Substitutions in a nanobody against a Brevibacillus DUF1934 protein

The target was a DUF1934 domain-containing protein from Brevibacillus, or possibly one domain of it: MQEVQVELTSRHKMYDEWQEDTHQYLGCCTQKGSDWYLTYKEQMEGAGEVNTVWKFSQQSISLLRQGAIQTKQRFQKGETDRTTYHSPHGIFSMEINVYKMKRNDENERPSVIQISYQLWLNEQYAGDHEISLQISWQ

The starting nanobody, numbered sequentially along its chain: EVQLQASGGGLVQAGGSLRLSCAASRSKFKPFMMGWYRQAPGKQRELVASITVYGITIYPDSVKGRFAISRDNAENTVYLQMNSLKPEDTAVYYCNTSDGFTDFFWGQGTQVTVSS

All structures and binding effects were computed rather than measured, and may be mistaken.

1. F29Y+K30R+V53A altered CDR1 and CDR2. Binder Phe29 had no steady contact, the Lys30 backbone hydrogen-bonded to target Gln19, and Val53 lay against target Met14 and Tyr15. Introducing the three improved predicted binding, and the variant became the incumbent. Arg30 bonded through its backbone to target His12 and rested on Met14 and Gln19, Ala53 kept Met14, and Tyr29 grazed target Asp21. Binder Phe32 also gained hydrophobic partners, though no single substitution could be credited.

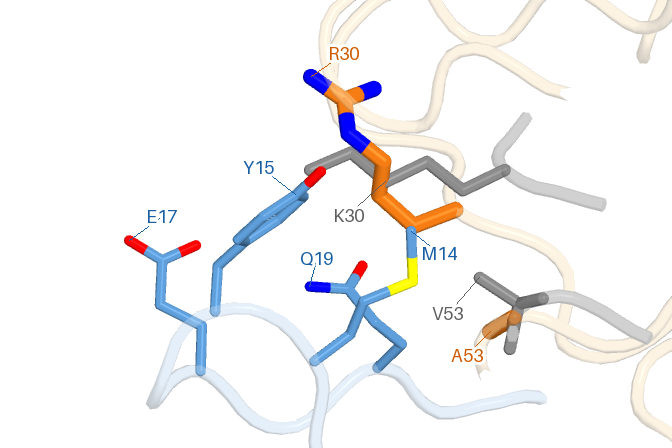
K30R and V53A near target Met14, Tyr15, Glu17 and Gln19, with old side chains gray, new ones orange and target residues blue. Here and below, any dashes link polar atoms that lie close in one sampled model; some don't hold up in repeat predictions, and the text doesn't count them.

2. F101L replaced a CDR3 ring that touched target Leu8, Ser10, Leu63, Arg65 and Ile131. The variant was predicted to bind less strongly and was dropped. Leucine kept Ser10, Ile131 and a backbone bond to Arg65 but lost both target leucines, suggesting that it was too small for this patch.

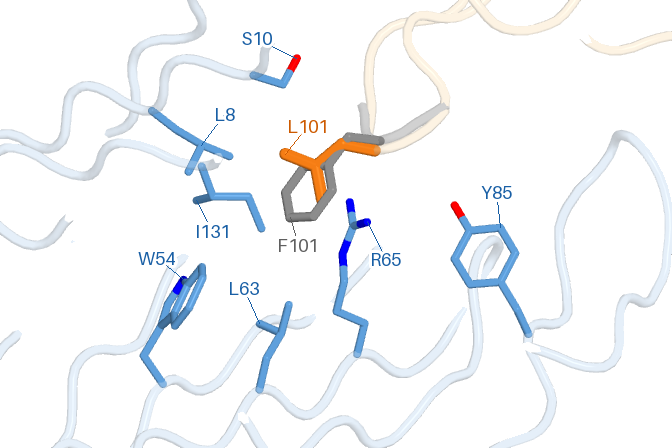
F101L with target Leu8, Ser10, Leu63, Arg65 and Ile131.

3. Y54L+N96Y+F104Y was examined next. Binder Tyr54 hydrogen-bonded to the target's Lys13 backbone and covered Tyr125 to Gly127; Asn96 bonded to target His89; Phe104 touched target Met44, Pro88 and His89. Predicted binding was greatly diminished, and the incumbent stayed. Leu54 reached only Ala126, Tyr96 touched His89 without bonding, and Tyr104 made only glancing contact. Binder Tyr37 also lost Pro88, so disruption around that target loop may have contributed.

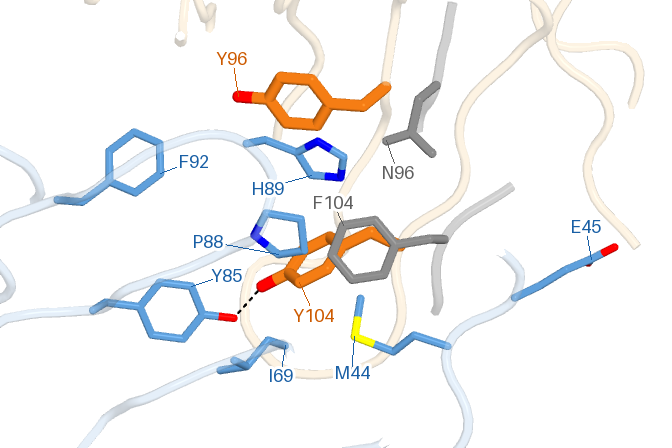
F104Y and N96Y with target Met44, Pro88 and His89.

4. R30K+Y54L+D99Y changed binder Arg30, on target His12, Met14 and Gln19; Tyr54, on target Lys13 and Tyr125 to Gly127; and Asp99, which bonded to target Ser10 and His23 beside the like-charged Asp21. The result was a predicted decline in binding, and the set was discarded. Lys30 contacted Tyr15 and Gln19, Leu54 kept only Ala126, and Tyr99 brushed His12 and Asp21. Lost hydrogen bonds perhaps outweighed any relief of repulsion.

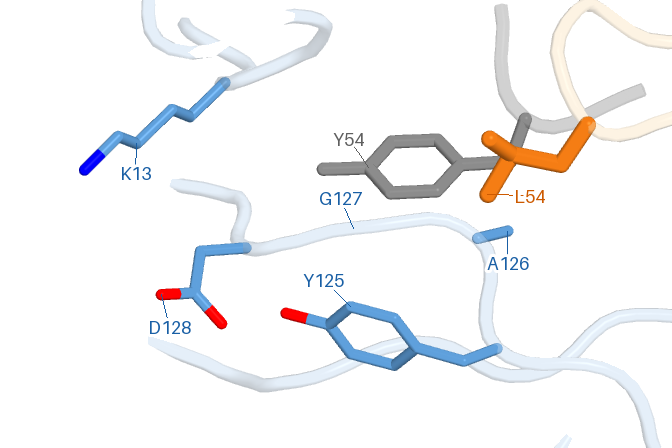
Y54L with target Lys13, Tyr125, Ala126 and Gly127.

5. S50N enlarged a CDR2 serine that sat against target His89 and hydrogen-bonded to its backbone. The variant was expected to bind far less strongly and was rejected. Its position on the target could not be modelled reliably; a plausible inference was that the site lacked room for asparagine.

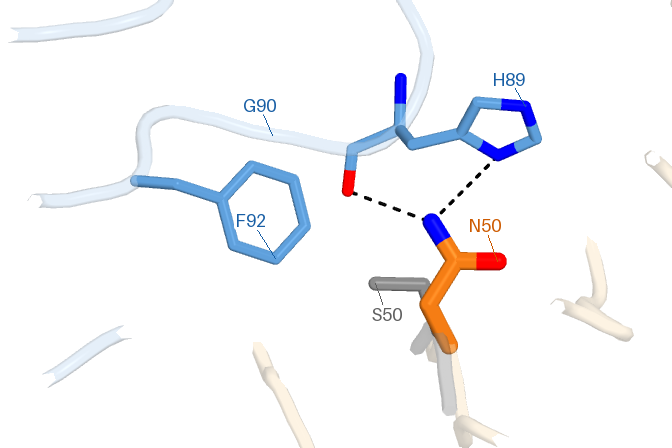
S50N with target His89, Gly90 and Phe92.

6. R30P+T57R replaced binder Arg30, whose backbone bonded to target His12, and Thr57, which had no lasting contact. Predicted binding was sharply diminished, leaving the incumbent in place. No dependable bound structure emerged. Proline lacks an amide hydrogen and restricts the backbone, which may have disturbed CDR1, but Arg57 could also have been responsible.

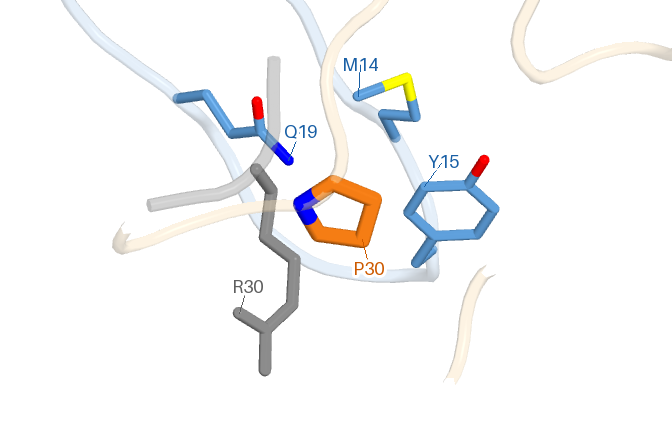
R30P with target Met14, Tyr15 and Gln19.

7. S50T added a methyl group to the binder serine that bonded to the target's His89 backbone. This brought no appreciable shift in predicted binding, and serine was retained. Threonine preserved both the bond and the contact, consistent with a site suited to a small hydroxyl-bearing side chain.

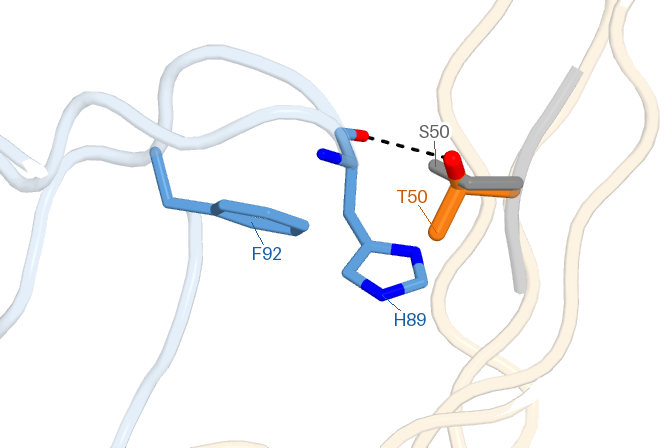
S50T with target His89 and Phe92.

8. R30K+Y54F+F101W exchanged similar side chains at binder Arg30, beside target Met14 and Gln19; Tyr54, bonded to target Lys13; and Phe101, on the target's Leu8 and Leu63 patch. The variant was computed to bind less strongly and was set aside. Lys30 remained well engaged and Trp101 additionally reached target His23 and Trp54, while Phe54 lost the Lys13 bond. Binder Thr102 and Asp103 lost their bonds to His23, possibly displaced by the larger ring.

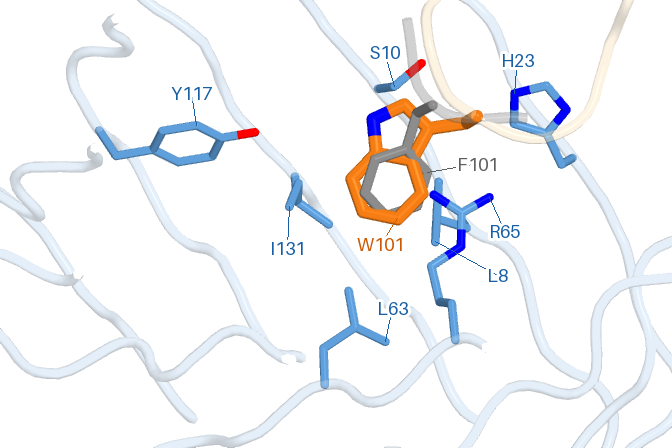
F101W with target Leu8, Ser10, His23, Leu63, Arg65 and Ile131.

9. S50Y+Y54W+S98K was examined at binder Ser50, bonded to target His89; Tyr54, over target Tyr125 to Gly127; and Ser98, at the edge of His89. Predicted binding fell steeply, and none was kept. The model gave no trustworthy arrangement of the complex. Crowding at position 50 would agree with step 5, although all three side chains had grown.

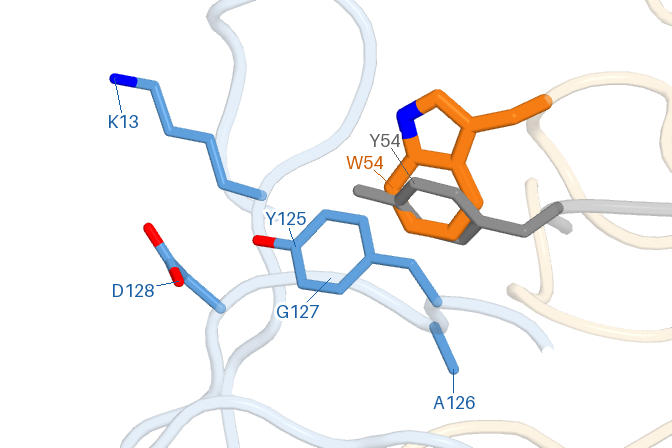
Y54W with target Lys13, Tyr125, Ala126 and Gly127.

10. D99K reversed the charge of a CDR3 residue that bonded to target Ser10 and His23 and lay against Asp21. Introducing it improved predicted binding, giving a new incumbent. Lys99 formed a salt bridge with Asp21 and a backbone bond to target His12. Turning repulsion into attraction likely more than repaid the lost hydrogen bonds.

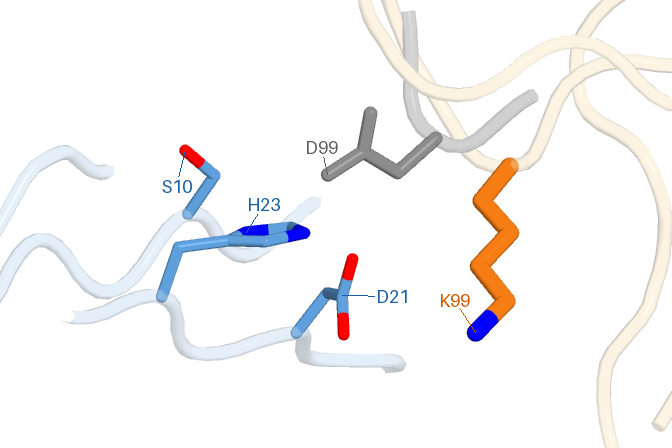
D99K with target Ser10, Asp21 and His23.

11. Y54F+F104L+F105G altered binder Tyr54, bonded to target Lys13; Phe104, which made backbone bonds to target Glu45 and Gly46 and touched Ala47, Ile69, Pro88 and His89; and Phe105, resting on Glu45. The variant was predicted to bind less strongly and was not adopted. Phe54 lacked the Lys13 bond, Leu104 touched only target Met44 and Pro88, and Gly105 had no steady partner. Removing two rings probably loosened the end of CDR3.

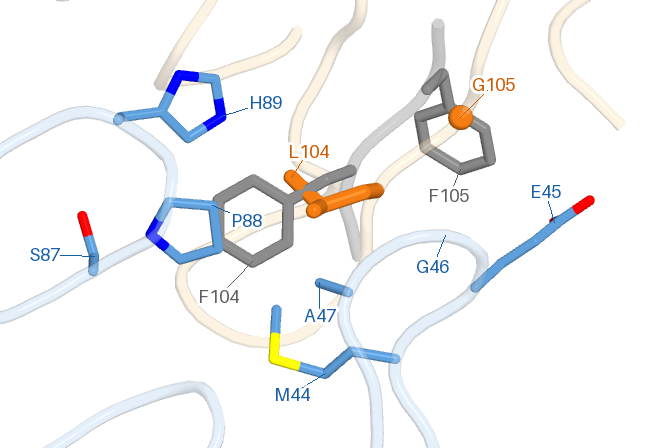
F104L and F105G with target Met44, Glu45, Gly46, Pro88 and His89.

12. Y29R+D103N replaced binder Tyr29, which skimmed target Gln19, and Asp103, which bonded to target His23 near Asp21. Predicted binding was diminished, so the incumbent stood. Arg29 gained a salt bridge to Asp21 and a bond to the target's Glu20 backbone, while Asn103 kept His23. These apparently favorable contacts did not explain the decline.

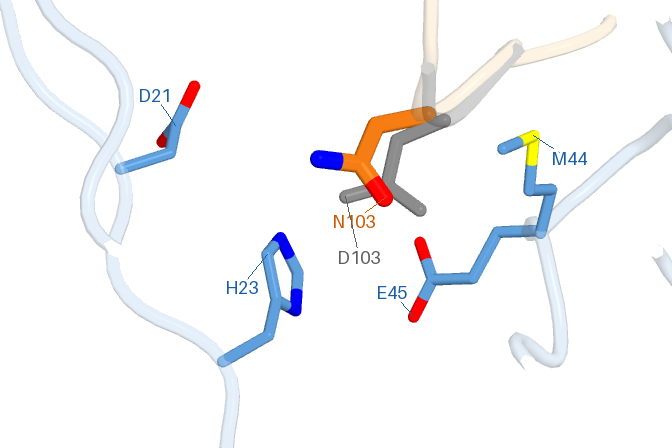
D103N with target Asp21, His23, Met44 and Glu45.

13. Y54I removed the binder ring that spanned target Tyr125 to Gly127 and bonded to the Lys13 backbone. The result was a predicted decline in binding, and tyrosine stayed. Ile54 touched target Gln124 and Ala126, but with no polar group it could not replace the hydrogen bond, a likely cost.

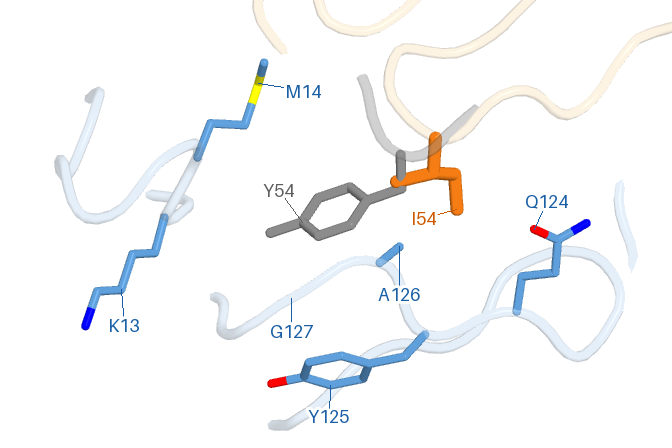
Y54I with target Lys13, Gln124, Tyr125, Ala126 and Gly127.

14. G100L+D103N changed binder Gly100, which scarcely met target His12, and Asp103, bonded to target His23 near Asp21. The variant was expected to bind more strongly and became the incumbent. Leu100 settled on target Tyr85 and Leu119 and bonded to Tyr85 through its backbone, while Asn103 had only marginal contact. Added hydrophobic burial and reduced repulsion were both plausible causes; neither substitution was tested alone.

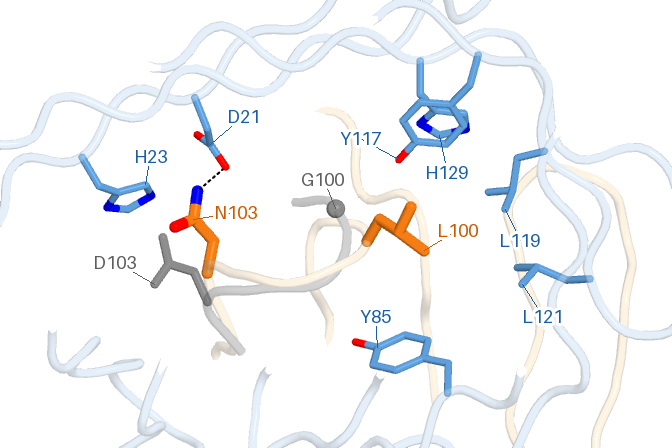
D103N and G100L with target Asp21, His23, Tyr85 and Leu119.

15. Y54N+N96Y+K99R was examined at binder Tyr54, on target Lys13 and Tyr125 to Gly127; Asn96, bonded to target His89; and Lys99, against target Asp21. Predicted binding was enhanced, and all three were kept. Asn54 bonded to the Tyr125 backbone, Tyr96 bonded to the target's Gly46 backbone while touching Pro88 and His89, and Arg99 bridged to Asp21 and bonded to the Glu20 backbone. Tyr96 had also appeared in step 3, so its value may have depended on its neighbors, including Phe104.

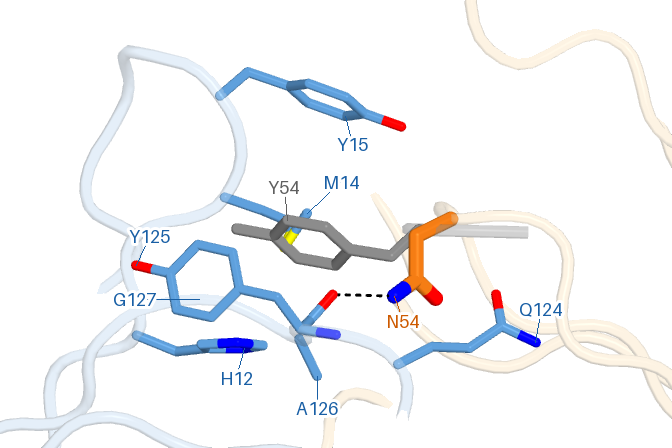
Y54N with target Gln124, Tyr125, Ala126 and Gly127.

The best design overall carried Tyr29, Arg30, Ala53, Asn54, Tyr96, Arg99, Leu100 and Asn103, with Arg99 having replaced the original aspartate by way of lysine. It was predicted to bind far more strongly than the start: EVQLQASGGGLVQAGGSLRLSCAASRSKYRPFMMGWYRQAPGKQRELVASITANGITIYPDSVKGRFAISRDNAENTVYLQMNSLKPEDTAVYYCYTSRLFTNFFWGQGTQVTVSS

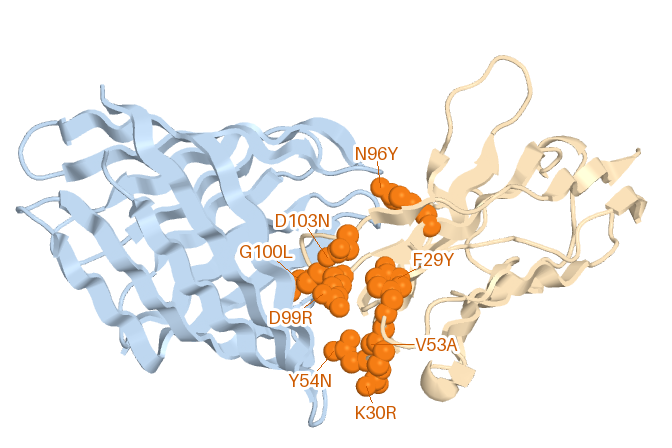
The whole final complex, with the target pale blue, the binder pale orange and side chains that differ from the start as orange spheres.

The predictions favored a binder that enclosed the target's Pro88 and His89 loop with Tyr37, Tyr96, Phe104 and a small hydroxyl-bearing residue at position 50. They favored a positive charge at binder position 99, facing target Asp21, and hydrophobic side chains at 100 and 101, with leucine and phenylalanine lying on target Tyr85 in the final model. Binder Phe32, Met33, Ile56 and Ile58 supplied further nonpolar contact around target Met14, Phe92 and Leu121, though they were never varied. Position 54 appeared to suit a side chain able to hydrogen-bond to the target backbone. The predictions argued against anything larger than threonine at 50, an acid at 99, leucine at 101 and isoleucine at 54. Less certainly, since these changes came in groups, they also argued against replacing Arg30 or Phe104.